# Nanobody design against Pedobacter DNA topoisomerase IV

The target is DNA topoisomerase IV from Pedobacter, and the sequence used may represent a single domain.

Target sequence: MKKAALLLFIVFASAKLQAQTLDCSKFKEGIFTMEYEGTPITIKRFGNTQGEYVSKAKVATMTFEVKWLDDCTYTLAHDAKTHKKFPKIPDNAMITVKIIKIVGETYYYTSTSNFSEQVVKSKITKTDLY

The site spans a face of β-strands, nearby loops, a helix lysine and the C-terminal tail. The binder is a 121-residue nanobody.

Starting design: EVQLVESGGGLVQPGGSLRLSCAASGSVSNILVMAWYRQAPGKGRELVAGIARSGKTKYADSVKGRFTISRDNAKNTLYLQMNSLRPEDTAVYYCAFDIFSEDDGSSIDYWGQGTLVTVSS

Predicted complex (target, then binder):
Amino acid sequence: MKKAALLLFIVFASAKLQAQTLDCSKFKEGIFTMEYEGTPITIKRFGNTQGEYVSKAKVATMTFEVKWLDDCTYTLAHDAKTHKKFPKIPDNAMITVKIIKIVGETYYYTSTSNFSEQVVKSKITKTDLY
Amino acid sequence: EVQLVESGGGLVQPGGSLRLSCAASGSVSNILVMAWYRQAPGKGRELVAGIARSGKTKYADSVKGRFTISRDNAKNTLYLQMNSLRPEDTAVYYCAFDIFSEDDGSSIDYWGQGTLVTVSS
């Protein structure tokens, strides 16, 4: 049992190393869904802009500038319009998202920010249609 | 300002075929989704087929295998090939484009005026 449990941990570590050759190119743009604390969020990403729609909102609830640091890492910063709407958010607020695993149309990620010590782990699914 | 114009509707016998087109006027670059909807007399508007910028498609169950949606991104034109037409396909067909704004991260649905398809003996 202990030797079998140790082998399972080693197998998981090996799988993570194999996932280091991710191809994240299909997630650079499109329509995506995620859940945040039970609330569905629709994401529309195109060019250097991402709009997020909470629940069934008709217009973007929040808008971000998107910059890709490498093939699988991107940053989100509030654009000037979103900052004006939510002035309690720091001017320099930035979220960094690293894609760590891909399963079909779903990517799993870790995110960090410059305004919280919390590391978030979650997933986003590319739907392209709604 | 974007305007969508449908064409290709008409009267056809059951089992026949029609090809609908929808063209956008003006300069448009950020069309995320193009779709065909239809509305039969006395009924609500329903999705017939949608096609994403990636080429991914979705069809209503009632038209799968008979209808084919396609898009030409260079011409900003949407097509619907309708084969094996049935009387139940009789409706006004509308095209709709979901156009993304990079300025505010939102998108707006633009609708055509519709083209009538009648399937009758």

Numbering is sequential along each chain, with no antibody scheme applied. At the start, the binder's CDR3 lies across target Lys44, Phe46, Thr49 and Tyr53, CDR2 meets the tail around Asp128 and Leu129, and CDR1 touches both areas. Every structure described is a computed model, and every binding outcome is a prediction from such models, not a measurement.

## Round 1: Ser54, Phe100 and Asp103

The starting design receives glutamate in place of Ser54, leucine in place of Phe100 and glutamate in place of Asp103. Ser54 hydrogen-bonds to target Asp128, Phe100 rests against Lys44, Phe46 and Thr49, and the Asp103 backbone bonds to Lys81.

Predicted affinity falls sharply, and the binder cannot be reliably placed. Repulsion from Asp128 and loss of aromatic packing are both plausible causes.

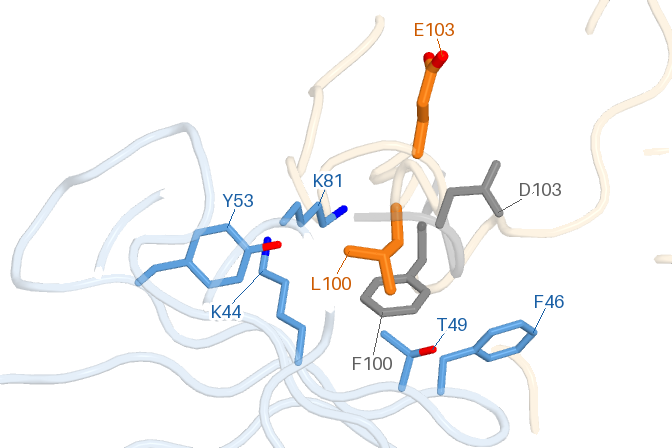
Leucine in place of Phe100 and glutamate in place of Asp103, with old side chains gray, new ones orange, and target residues including Lys44, Phe46 and Lys81 blue. These views use one predicted model apiece and draw its polar contacts as dashes; a bond that most other predictions lack is treated as absent in the text.

## Round 2: Val33

The change is phenylalanine in place of Val33, a CDR1 residue that sits against target Leu129 and Tyr130.

The calculation strongly disfavors it and yields no trustworthy arrangement of the complex. The ring is probably too large for the space beside the tail.

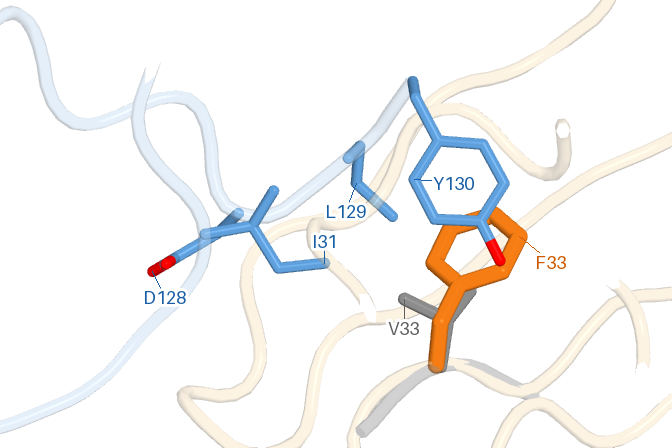
Phenylalanine in place of Val33, overlaid on the earlier pose beside target Ile31, Leu129 and Tyr130.

## Round 3: Asp98

CDR3 takes glutamate in place of Asp98, which forms a salt bridge with target Lys44 and a hydrogen bond with Tyr130.

Predicted affinity rises, and this variant becomes the current lead. Glu98 keeps both interactions and also packs against Tyr130. The extra methylene appears to add contact surface while preserving the charge pair.

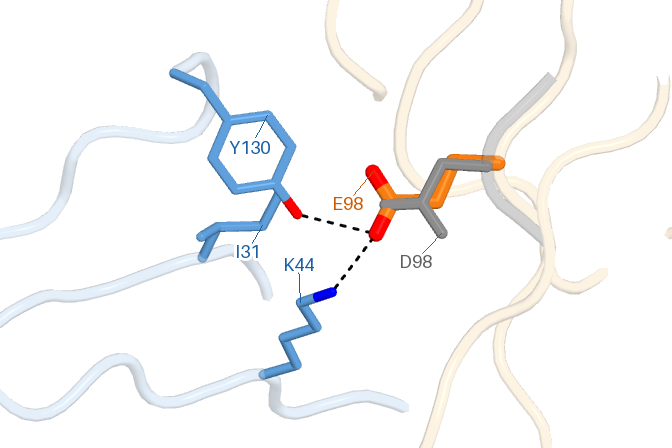
Glutamate in place of Asp98, with target Ile31, Lys44 and Tyr130.

## Round 4: Val33, Ser54 and Lys56

This round puts lysine in place of Val33, tryptophan in place of Ser54 and phenylalanine in place of Lys56. In the current lead, Val33 and Lys56 touch target Leu129, Ser54 bonds to Asp128, and Lys56 bonds to the Thr127 backbone.

The predicted effect is strongly negative, with no dependable pose. A buried charge, added bulk or lost hydrogen bonds could each be responsible.

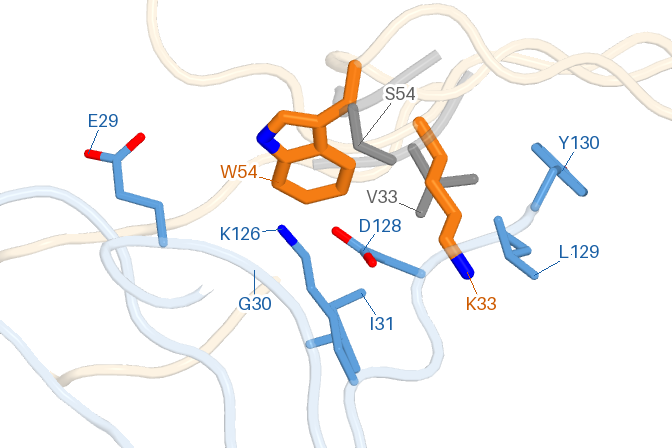
Lysine in place of Val33 and tryptophan in place of Ser54, near target Ile31, Asp128 and Leu129.

## Round 5: Ala52

CDR2 receives serine in place of Ala52, whose methyl group lies against target Asp128 and Leu129.

Predicted affinity is essentially unchanged, so the current lead keeps alanine. Serine touches the same residues, suggesting that its hydroxyl fits but adds little in this setting.

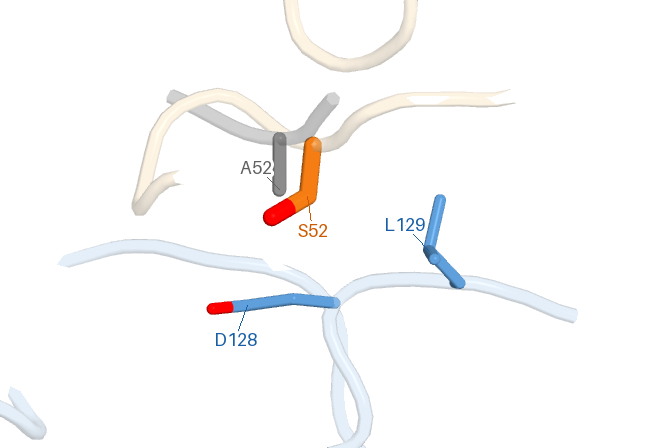
Serine in place of Ala52, beside target Asp128 and Leu129.

## Round 6: Ser106

Tryptophan goes in place of Ser106, a CDR3 residue hydrogen-bonded to the backbone of target Ala60.

This is predicted to destabilize the complex severely, leaving the binder's position uncertain. The indole likely cannot fit where a short polar side chain approaches the target loop.

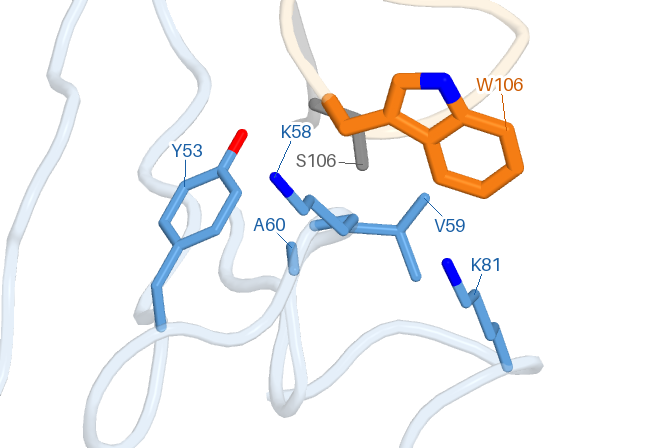
Tryptophan in place of Ser106, overlaid on the earlier pose near target Val59, Ala60 and Lys81.

## Round 7: Ser54

The change is arginine in place of Ser54, the CDR2 hydrogen-bond partner of target Asp128.

Predicted affinity falls steeply, even though Arg54 forms salt bridges with target Glu105 and Asp128. Contacts along the tail rearrange: binder Val33, Ala52 and Lys56 gain contact with Tyr130, binder Lys58 and Glu98 lose their hydrogen bonds to it, and Ala52 leaves Asp128. Accommodating the long side chain may cost more than the charge pairs return, though the contacts alone do not explain so large a drop.

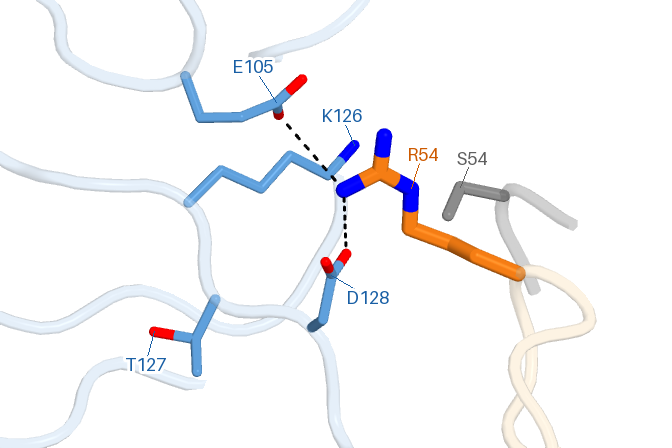
Arginine in place of Ser54, with target Glu105, Lys126, Thr127 and Asp128.

## Round 8: Phe100

CDR3 takes glutamine in place of Phe100, whose ring covers target Lys44, Phe46 and Thr49.

The variant is heavily disfavored by the calculation, and no credible binding mode emerges. A flexible amide is probably a poor substitute for a broad nonpolar ring against Phe46 and the aliphatic stem of Lys44.

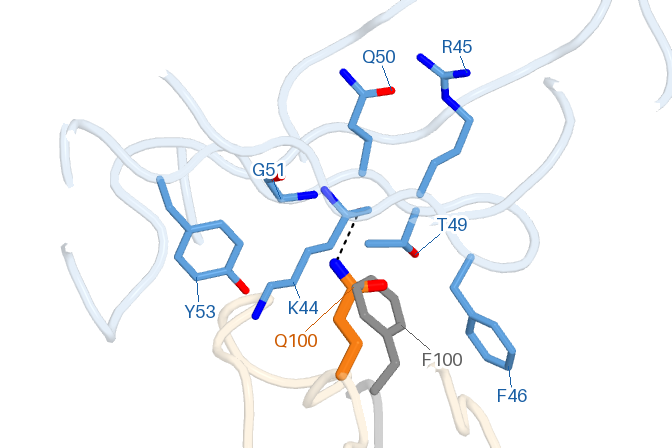
Glutamine in place of Phe100, near target Lys44, Phe46, Thr49 and Tyr53.

## Round 9: Lys58, Glu98 and Asp103

The binder receives arginine in place of Lys58, leucine in place of Glu98 and histidine in place of Asp103. Binder Lys58 bonds to the target Tyr130 backbone, Glu98 engages Lys44 and Tyr130, and Asp103 now only grazes Asp79.

Together the changes have a large negative predicted effect, and the pose is unresolved. Leucine cannot keep the Lys44 salt bridge, a plausible cause that this combination does not isolate.

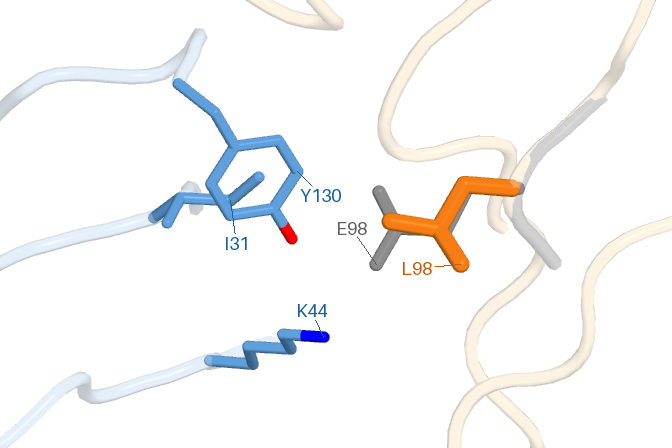
Leucine in place of Glu98, overlaid on the earlier pose with target Ile31, Lys44 and Tyr130.

## Round 10: Ser29, Ala52 and Lys58

This round tests threonine in place of Ser29, valine in place of Ala52 and glutamine in place of binder Lys58. Ser29 brushes target Phe46, Ala52 contacts Asp128 and Leu129, and Lys58 bonds to the Tyr130 backbone.

Predicted affinity falls far below that of the current lead. Branched valine might crowd the tail, but without a reliable model the cause stays open.

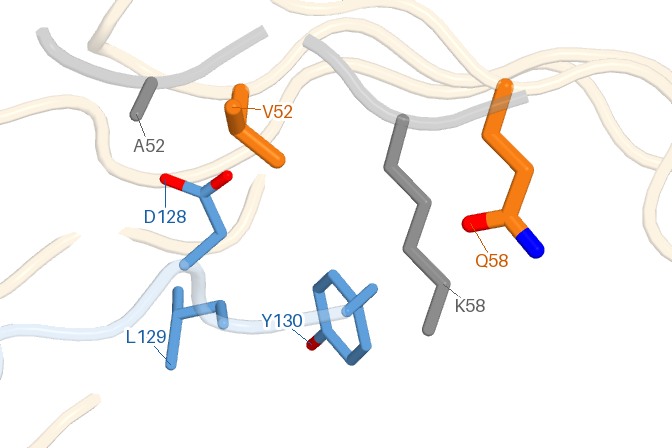
Valine in place of Ala52 and glutamine in place of binder Lys58, beside target Asp128, Leu129 and Tyr130.

## Round 11: Gly50, Thr57 and Ser106

The changes are isoleucine in place of Gly50, leucine in place of Thr57 and tryptophan in place of Ser106. Gly50 and Thr57 make marginal contact with target Leu129, while Ser106 bonds to the Ala60 backbone.

The calculation strongly disfavors the set and finds no convincing placement. Trp106 does similar harm alone in round 6 and may suffice here; the larger hydrophobic residues in CDR2 do not rescue it.

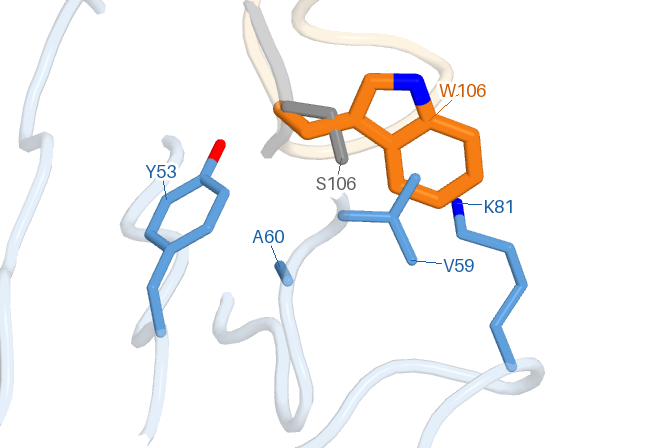
Tryptophan in place of Ser106, with target Tyr53, Val59, Ala60 and Lys81.

## Round 12: Val33, Ala52 and Glu102

The binder takes isoleucine in place of Val33, threonine in place of Ala52 and aspartate in place of Glu102. Val33 touches target Leu129, and Ala52 touches Asp128 and Leu129. Glu102 lies against Phe46 and bonds through its backbone to Thr49.

These conservative changes are predicted to destabilize the complex greatly, and the new contacts cannot be read with confidence. Branching at position 52 or shorter reach at 102 could contribute, but neither is tested alone.

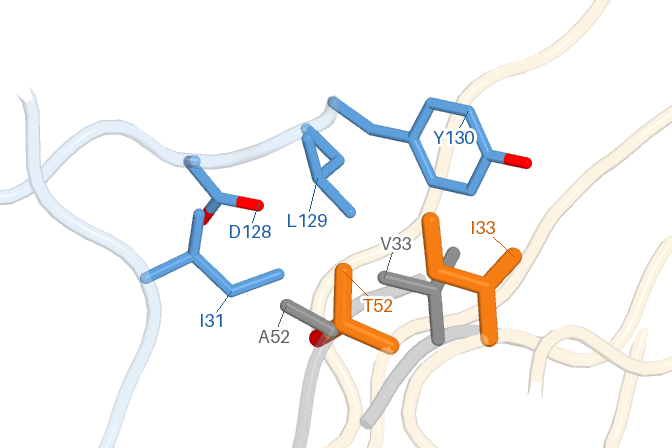
Isoleucine in place of Val33 and threonine in place of Ala52, near target Ile31, Asp128, Leu129 and Tyr130.

## Round 13: Phe100

Threonine goes in place of Phe100, which lies over target Lys44, Phe46 and Thr49.

The predicted effect is sharply negative, with no settled pose. Alongside the glutamine result, this suggests that the patch needs a large nonpolar surface.

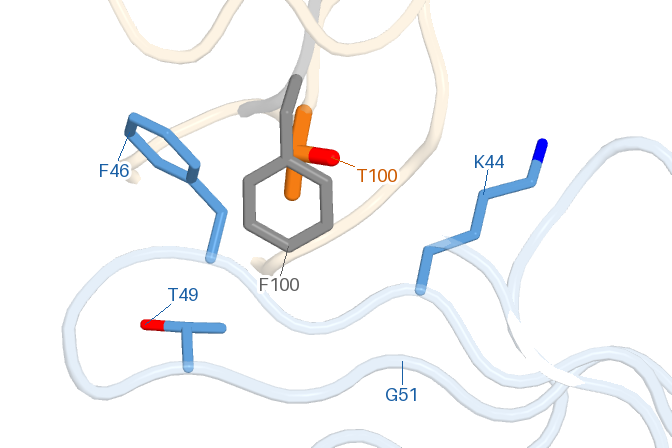
Threonine in place of Phe100, with target Lys44, Phe46, Thr49 and Gly51.

## Round 14: Val33, Ala52 and Ser106

This round combines isoleucine in place of Val33, serine in place of Ala52 and aspartate in place of Ser106. Val33 contacts target Leu129, Ala52 contacts Asp128 and Leu129, and Ser106 bonds to the Ala60 backbone.

The combination is favored by the calculation and becomes the current lead. Ile33 touches both Leu129 and Tyr130, while Ser52 hydrogen-bonds to Asp128 and meets Tyr130. Asp106 keeps the Ala60 bond, contacts target Val59 and forms a salt bridge with Lys81.

Elsewhere, binder Leu32, Ser54 and Lys56 gain tail contacts. Binder Arg53 loses its salt bridge to target Glu29, and binder Lys58 and Glu98 lose their hydrogen bonds to Tyr130. The new charge pair and a closer fit to the tail may outweigh these losses. No single change can be credited, and Ser52 alone is neutral in round 5.

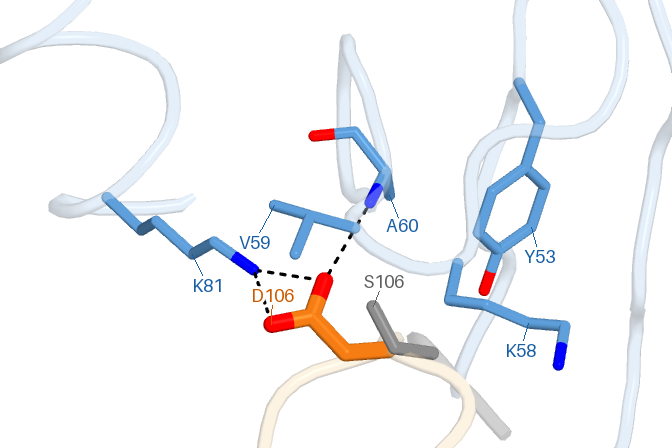
Aspartate in place of Ser106, near target Val59, Ala60 and Lys81.

## Round 15: Glu98

The change is glutamine in place of Glu98, which now forms salt bridges with target Lys44 and target Lys58 and packs against the latter.

Predicted affinity falls markedly. Gln98 hydrogen-bonds to Lys44, but the salt bridges are gone. Binder Leu32 leaves target Phe46 and Leu129, Ser52 trades its Asp128 hydrogen bond for packing on the tail, and Ile33 gains contact with target Ile31. Because glutamine is nearly the size of glutamate, the missing charge is the likely cause of this large loss.

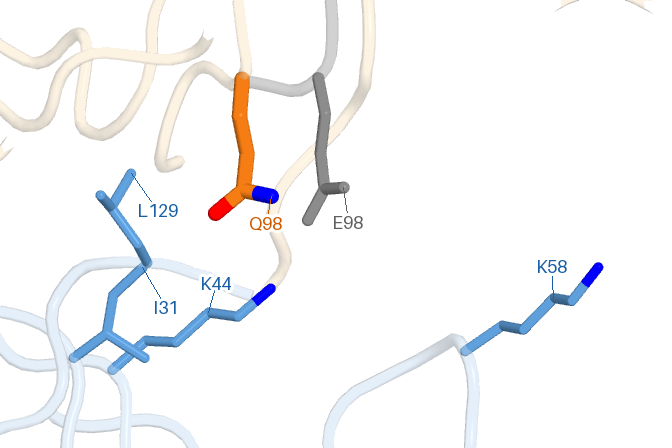
Glutamine in place of Glu98, with target Ile31, Lys44, Lys58 and Leu129.

## The resulting design

The best design comes from round 14 and carries Ile33, Ser52, Glu98 and Asp106. Its predicted affinity is far above that of the start, and its modeled interface is moderately confident.

Final sequence: EVQLVESGGGLVQPGGSLRLSCAASGSVSNILIMAWYRQAPGKGRELVAGISRSGKTKYADSVKGRFTISRDNAKNTLYLQMNSLRPEDTAVYYCAFEIFSEDDGDSIDYWGQGTLVTVSS

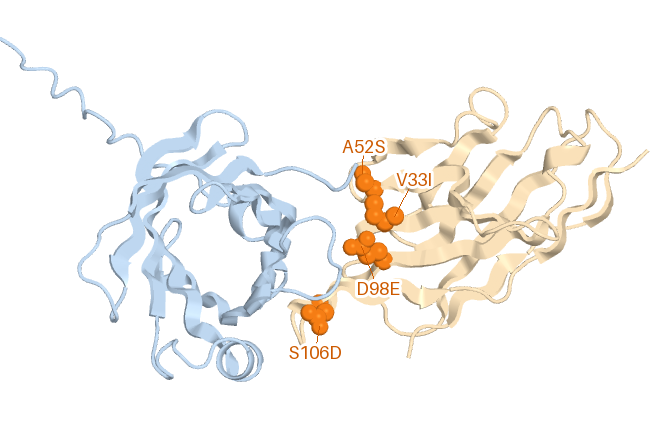
The whole final complex, with the target pale blue, the binder pale orange and side chains that differ from the start as orange spheres.

## What the target wants from a binder

The predictions favor an acidic CDR3 built around a nonpolar anchor. Phe100 covers target Lys44, Phe46 and Thr49, with binder Leu32 sharing that patch. Glu98 pairs with target Lys44 and Lys58 and is preferred to both shorter aspartate and neutral glutamine. A short polar residue at 106 bonds to the Ala60 backbone, and aspartate there also reaches target Lys81.

Along the target's tail, the predictions favor modest side chains: valine or isoleucine at binder position 33, alanine or serine at 52, and serine at 54 facing Asp128. They disfavor bulky aromatics at 33 and 106, arginine at 54 despite its salt bridges, polar replacements for Phe100 and removal of the charge at 98. Branched residues at 52 are also suspect, although that evidence comes only from combined changes.